# Designing a minibinder against a Microbulbifer cupin

The target is the Cupin 2 conserved barrel domain-containing protein from Microbulbifer.

Target sequence: MHCKIAEMKSLMDTPTAQVQAEEAGGMTISHTQFSAGTDFAPLLSGLKDDSCQCPHWGYVLKGEVIVDYSDGQQEKVGAGEAYYLRPGHSVRFEEDTQCVEFSPTDELNEVLAHAGEKMAEFA

Starting binder: NKELKRELKRLKFKLKSTIDMMYLFKFFLTKNYERKMRKIDENAKNMSPEEVERKKRRLRRNYIRFMRRLIKKFMKKIKKLKKEIKKVKKKIKQ

Backbone model:
């Protein structure tokens, strides 16, 4: 299986965030574009250590991912770098950032469902 | 004047980031609503048509209420930031 980013299903399309994805082999293949100032930490409150437990493997095409781990460590992953985000992380962006990322589909869906429930509680 | 211009740039970035986060939060709230609607449809065979419609109406009402509250919270923050930006712009012109 292979696909062009343009052929992937659009999962998010806002003025400032675009995500396309396809499922294959128990993994979700994502292409993501997030604007500077995006921070996922508020969506993760209530999960273990208020963090994402879904591991991610990926590659930064443009910009920089700031990764905060629940144990206090931080990584900054720039363009041209491959990454592995171990469970217990949160990501944010201080630059416009574009990535291709691979995540176990079931674990990813659990995090996304939690984020949805958290927004209903926030309201 | 350099300090005021730096502060203006910081406030404009914070305003943009706040607006961007509002769209992200709205997206996840909408996806939560859609997921719960699909669950009702998946369980429809175990319910009367009247029970299905009652559950969908309640879910729709909750979604509308949650969306209004979420937007109100962000708009309050946005209005405050816009006022701060106006103050800094006025000081730069003095």
């Amino acid at each position: 299986m292979h696909c062009k980013i343009a052929e992937m299903k659009s999962l998010m399309d806002t003025p400032t965030a675009q995500v396309q994805a396809e499922e294959a082999g128990g993994m979700t293949i994502s292409h993501t574009q997030f604007s500077a100032g995006t921070d996922f930490a508020p969506l993760l409150s209530g999960l273990k250590d208020d963090s994402c437990q879904c591991p991610h493997w990926g590659y930064v095409l443009k910009g920089e991912v700031i990764v905060d781990y629940s144990d206090g460590q931080q990584e900054k992953v720039g363009a041209g770098e491959a990454y592995y985000l171990r469970p217990g992380h949160s990501v944010r962006f201080e630059e416009d950032t574009q990535c291709v990322e691979f995540s176990p589909t079931d674990e990813l869906n659990e995090v996304l469902a939690h984020a949805g429930e958290k927004m209903a509680e926030f309201a | 004047n350099k300090e005021l211009k730096r502060e203006l740039k910081r406030l404009k970035f914070k305003l943009k980031s706040t607006i961007d986060m509002m769209y992200l939060f709205k997206f996840f709230l909408t996806k939560n609503y859609e997921r719960k609607m699909r669950k009702i449809d998946e369980n429809a065979k175990n319910m009367s048509p009247e029970e299905v419609e009652r559950k969908k109406r309640r879910l729709r009402r909750n979604y509308i209420r949650f969306m209004r509250r979420l937007i109100k919270k962000f708009m309050k923050k946005i209005k405050k930031l816009k006022k701060e930006i106006k103050k800094v712009k006025k000081k730069i012109k003095q």

All structures and outcomes here come from computer predictions of the interface, not from measurements.

## Helix 1 and its neighbor on helix 2

The first variant is L24Y/K73Y. Binder L24, on helix 1, rests against target M12, F40 and L43, while K73, on helix 2, hydrogen-bonds to the backbone of target F122. The way I see it, the pair is a large loss for predicted binding against the starting design, which remains the baseline. No reliable complex emerges. Tyrosine may crowd the site at 24, but either replacement could be responsible.

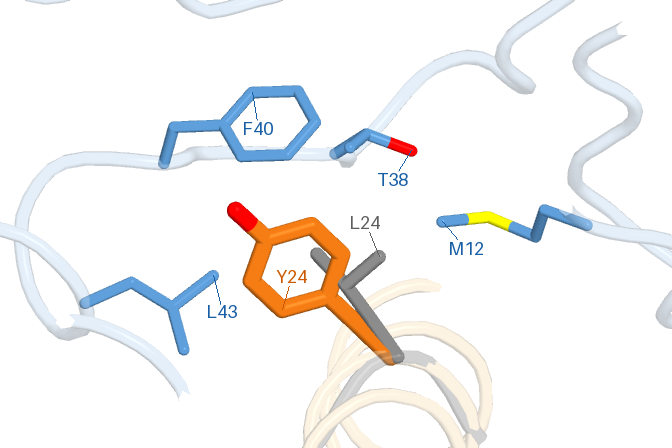
L24Y laid onto the earlier pose near target M12, F40 and L43, with the old side chain gray, the new one orange and the target blue. Throughout, dashed lines are the polar contacts of just the one model drawn; the text goes by what most predictions agree on, which may be fewer bonds.

K36V replaces a helix 1 lysine that forms a salt bridge with target E117. It is predicted to be strongly unfavorable for binding. The binder's placement becomes uncertain. Besides removing the charge, valine branches close to the backbone and suits helices poorly, so the salt bridge need not be the explanation.

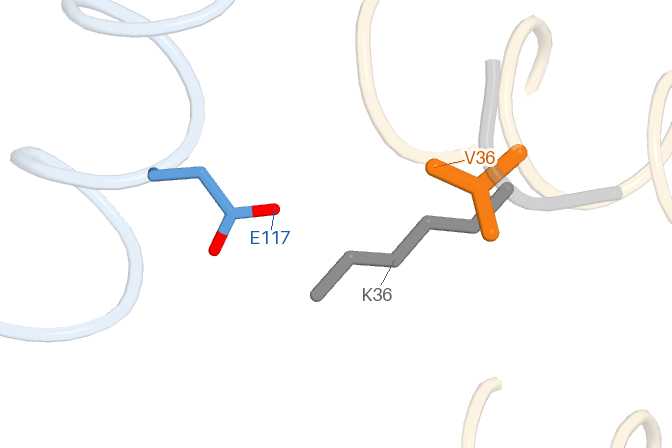
K36V laid onto the earlier pose near target E117.

F28V changes a helix 1 ring that sits among target M12, L43, L112 and A115. In terms of predicted binding, it makes the binder far inferior to the baseline. There is no dependable pose to inspect, but valine is probably too short to span this hydrophobic patch.

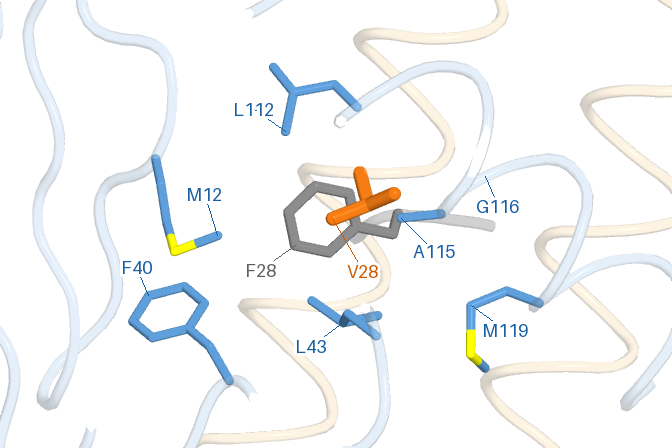
F28V near target M12, L43, L112 and A115.

## Facing target D39 and F122

M21Q replaces a helix 1 methionine lying against target T38 and D39. The modelled interface is plausibly more stable, and this variant becomes the baseline. Q21 only grazes target D39 and P42. Nearby, however, binder K16 and S17 gain hydrogen bonds to the backbone of target A36 and G37, and binder F13 reaches target E94. A polar side chain may let the helix settle better along this loop.

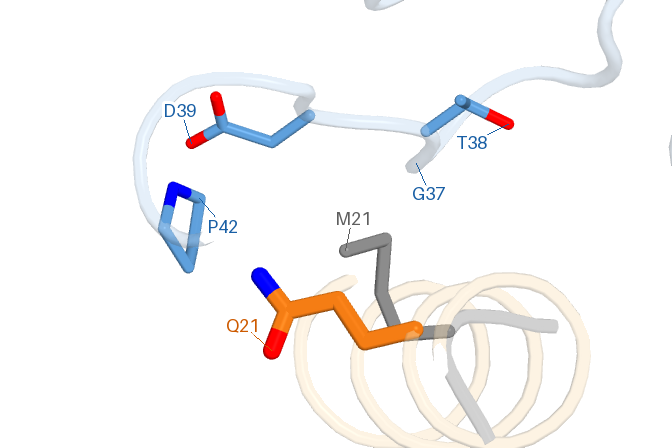
M21Q near target T38, D39 and P42.

Q21D/L70Q changes that glutamine along with a helix 2 leucine touching target F122. The variant is predicted to bind much less strongly than the baseline. It has no trustworthy pose. Aspartate would put a negative charge near target D39, though this pair alone cannot establish the cause.

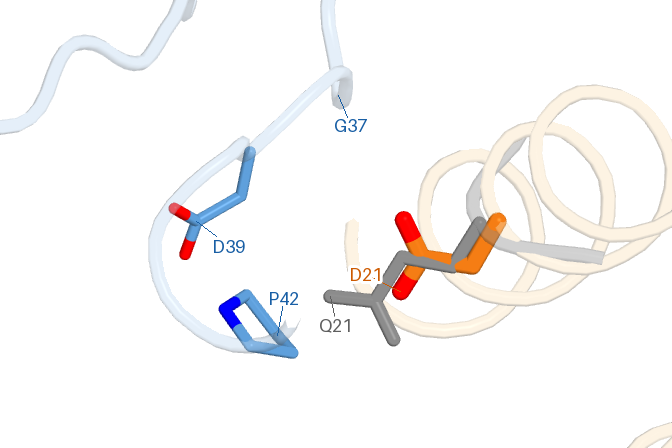
Q21D laid onto the earlier pose near target D39 and P42.

L70Q now tests the leucine beside target F122 separately. As I read the prediction, it is a non-event for binding, and the baseline keeps L70. Q70 makes no lasting contact, but binder L29 and L59 pick up target F122, amid other gains and losses along helix 1. Since the leucine looks dispensable, Q21D is the likelier cause of the previous loss.

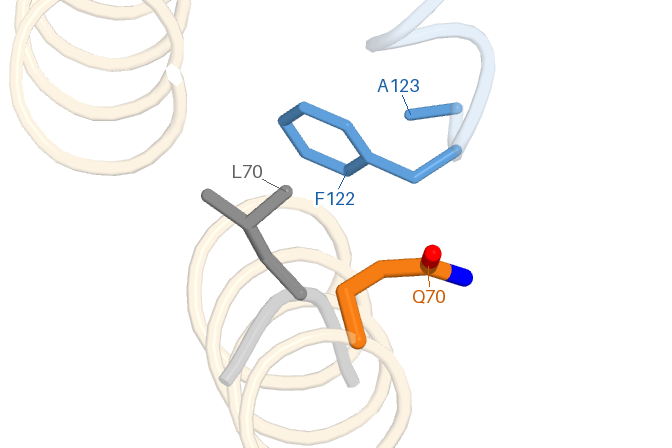
L70Q near target F122 and A123.

## The flanks of helix 1

Y23A/R35N replaces binder residues touching target P15 and A113, respectively. The pair is computed to be strongly unfavorable for binding. Neither shorter side chain holds on to the target. Binder N32 gains a hydrogen bond to target E117, but K16, S17 and D20 lose theirs to the target's S35–G37 loop. Shortening one or both flanking residues may let the helix shift.

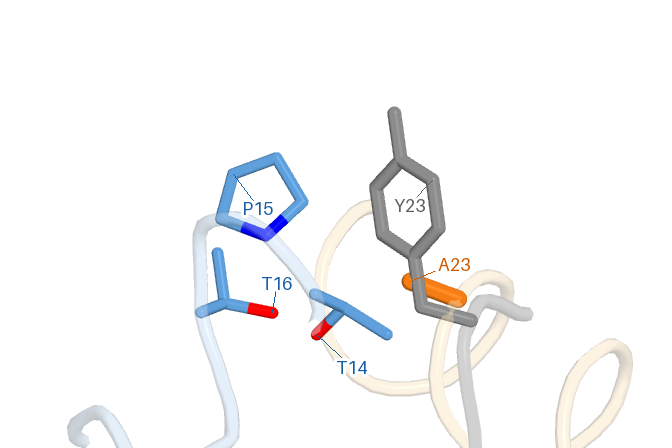
Y23A near target T14, P15 and T16.

F27V/K73N changes a ring lying against target L11 and M12, plus the lysine bonded to target F122. For predicted binding, this leaves the binder far inferior to the baseline. No convincing arrangement is found. Valine would cover less of the hydrophobic strand and asparagine has less reach than lysine, so both are suspects.

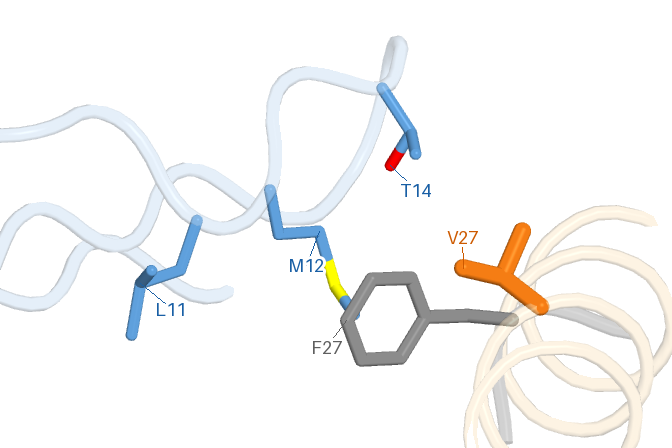
F27V near target L11, M12 and T14.

In K16R/K31Y, binder K16 starts out hydrogen-bonded to target S35 and the A36 backbone, while K31 just brushes target L11. The predicted interface is plausibly more stable, and both replacements enter the baseline. R16 keeps the A36 bond and adds a salt bridge with target D96, and Y31 settles against target L112, although the bonds to target S35 disappear. The charge pair, the added hydrophobic cover or both could account for the gain.

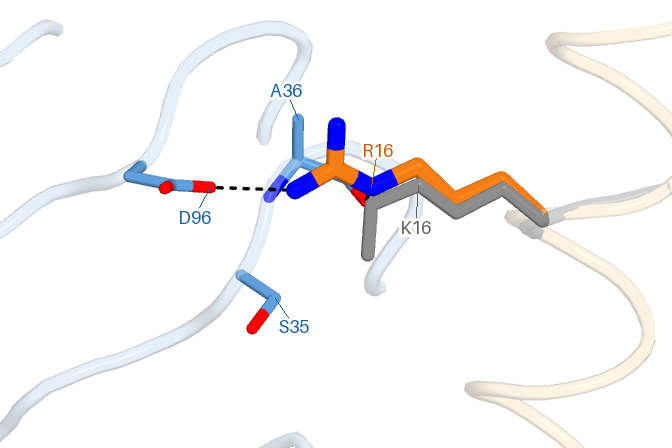
K16R near target S35, A36 and D96.

## The hydrophobic center

F25L/L70H replaces a helix 1 ring touching target P42, L43, M119 and F122, along with the leucine beside F122. The variant is expected to bind much less strongly than the baseline. Its position on the target is unresolved. Position 70 tolerated glutamine, so I suspect the lost ring at 25, though histidine could bring its own problems.

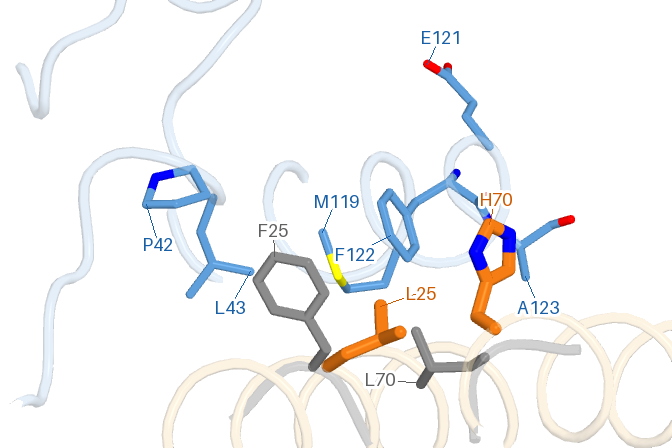
F25L/L70H laid onto the earlier pose near target P42, L43, M119 and F122.

For F28Y/L29M, binder F28 currently contacts target M12, L43, L112, A115 and M119, and L29 contacts target M119 and A120. To my eye, the prediction is a large loss for binding. Y28 loses M119 and M29 loses A120, while binder Q21 gains a bond to the target D39 backbone. These modest shifts don't fully explain the drop. Burying tyrosine's hydroxyl among nonpolar groups may be costly, but the replacements aren't tested separately.

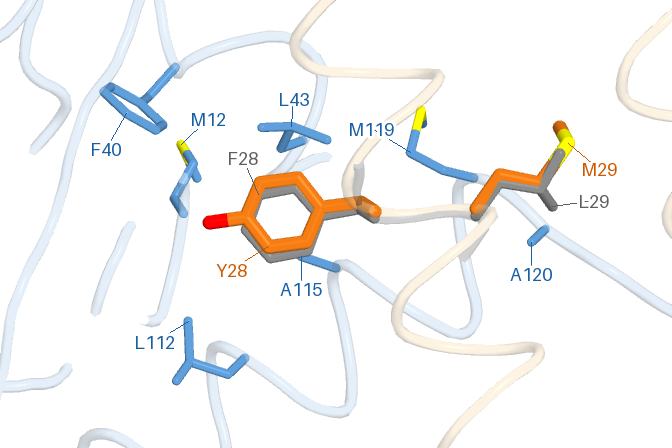
F28Y/L29M near target M12, L43, L112, M119 and A120.

L24V/F25A shrinks the binder leucine at target M12, F40 and L43 and the ring at target P42, L43, M119 and F122. It is predicted to be strongly unfavorable for binding. V24 no longer reaches M12, and A25 retains only M119. The smaller side chains probably leave the center poorly filled.

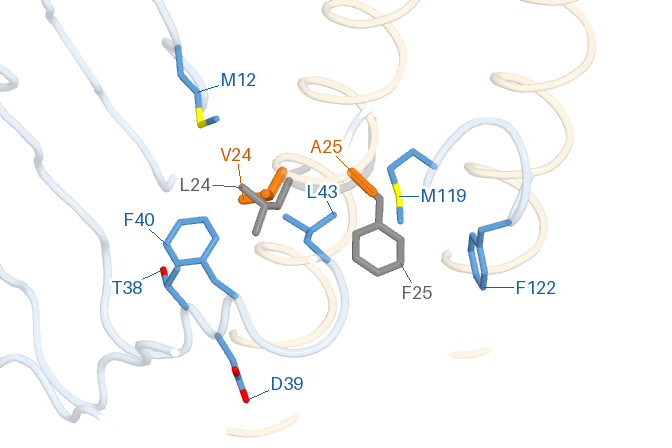
L24V/F25A near target M12, F40, L43, M119 and F122.

L24M changes only the leucine at target M12, F40 and L43. In terms of modelled binding, it makes the binder inferior to the baseline. M24 keeps F40 and L43 but trades M12 for the more polar target T38. Leucine's branched shape seems to matter here, beyond simply being hydrophobic.

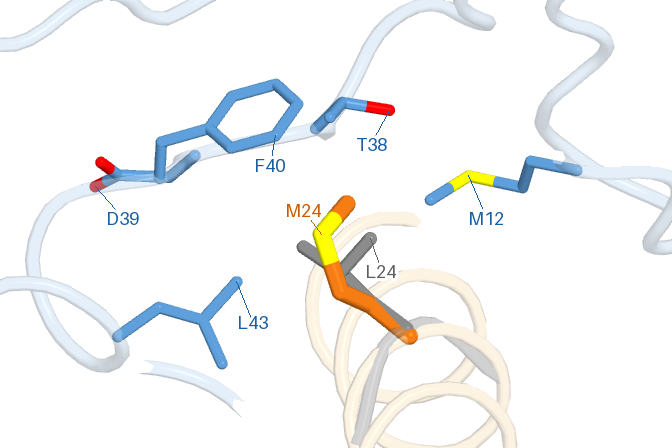
L24M near target M12, T38, F40 and L43.

## The rim of the interface

In D20A/I92L, binder D20 on helix 1 touches target T16 and G37 and hydrogen-bonds to target T38, whereas I92 on helix 2 has no regular target contact. The computed interface is plausibly more stable, and the pair joins the baseline. A20 touches only T16, and L92 stays off the target. Binder Q21 and R69 gain bonds to the backbone of target D39 and A123, while R16 and K73 lose their backbone bonds. Alanine may help by favoring the helix and sparing a charge from partial burial, but a contribution from L92 can't be excluded.

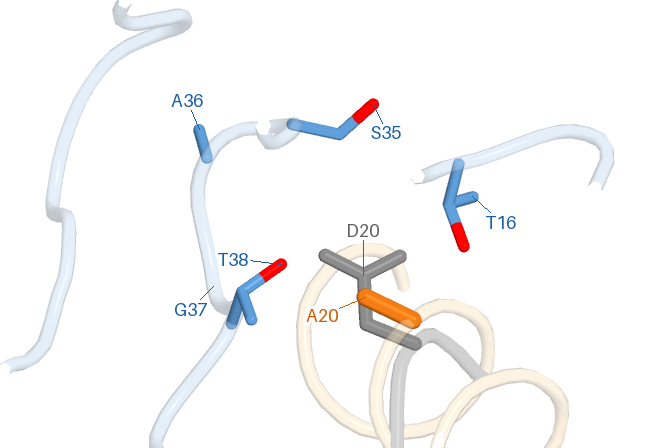
D20A near target T16, G37 and T38.

F66N replaces a helix 2 ring that touches target A120 and A123. The variant is predicted to bind about as strongly as the baseline and is not kept. N66 retains only A123, suggesting that the ring adds little.

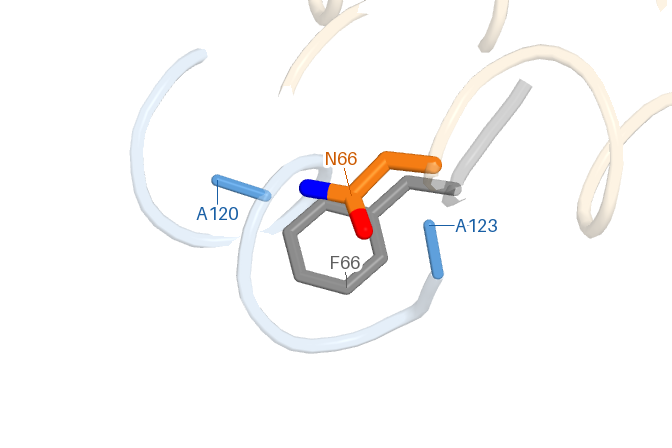
F66N near target A120 and A123.

R16K reverses the earlier replacement at the binder position now salt-bridged to target D96. The way I see it, this is a non-event for predicted binding, and R16 stays. K16 gives up the bridge and leans against target A36. That points toward Y31 as the source of the earlier gain, although the baseline has changed since then.

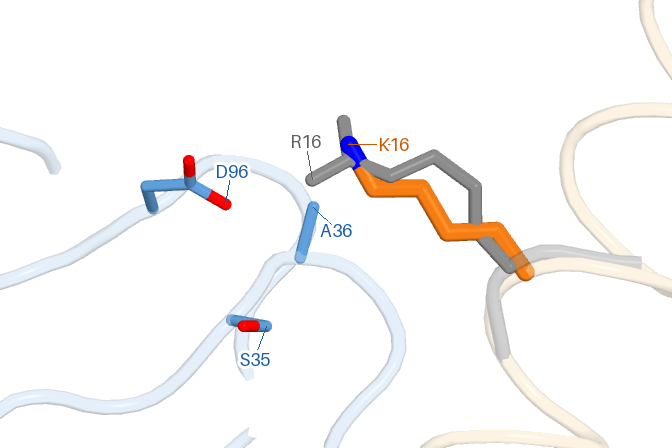
R16K near target S35, A36 and D96.

K36M/F66N replaces the lysine paired with target E117 and the ring at target A120 and A123. It is computed to be neutral for binding, so the baseline stands. M36 has no persistent contact, N66 keeps only A123, and binder N32 loses touch with E117. The salt bridge therefore looks optional here. The K36V result may reflect valine's poor fit in a helix, or an earlier design with less to spare.

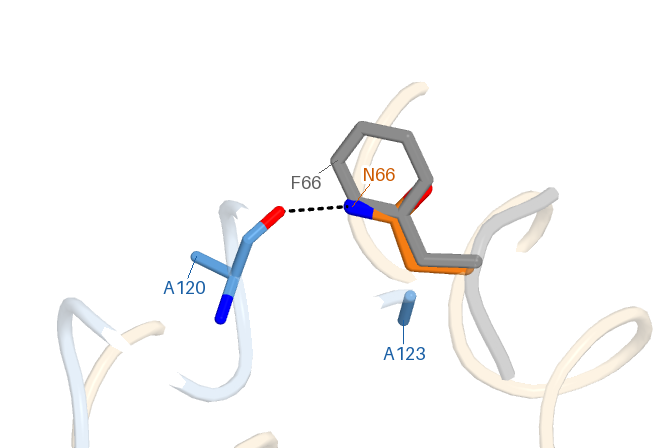
F66N from the K36M/F66N variant near target A120 and A123.

## What the target wants

The best design carries K16R/D20A/M21Q/K31Y/I92L. It has a confidently modelled interface and is predicted to bind far better than the start.

Final binder: NKELKRELKRLKFKLRSTIAQMYLFKFFLTYNYERKMRKIDENAKNMSPEEVERKKRRLRRNYIRFMRRLIKKFMKKIKKLKKEIKKVKKKLKQ

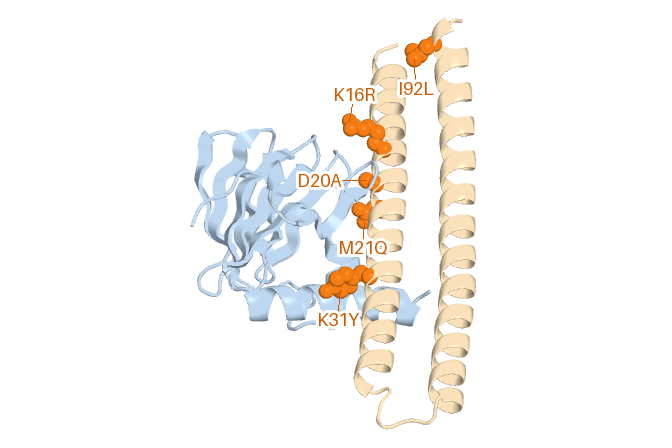
The final complex, with the target pale blue, the binder pale orange and the changed side chains as orange spheres.

The predictions favor a closely fitted hydrophobic face on binder helix 1: leucine at 24 and phenylalanine at 25 and 28, covering target M12, F40, L43, L112 and M119. They also favor keeping binder Y23, F27, L29 and R35, with tyrosine at 31 against target L112, though that evidence comes from paired replacements.

Along the target's T16 and G37–D39 loops, they favor neutral side chains: glutamine at binder position 21 and probably alanine at 20. Binder position 16 accepts lysine or arginine, 36 tolerates methionine, and 66 and 70 tolerate polar amides. Position 73 is unresolved, since it is only replaced alongside hydrophobic residues on helix 1.

The predictions argue against shrinking or reshaping the central hydrophobic side chains, against valine at binder position 36, and probably against a negative charge at 21, next to target D39.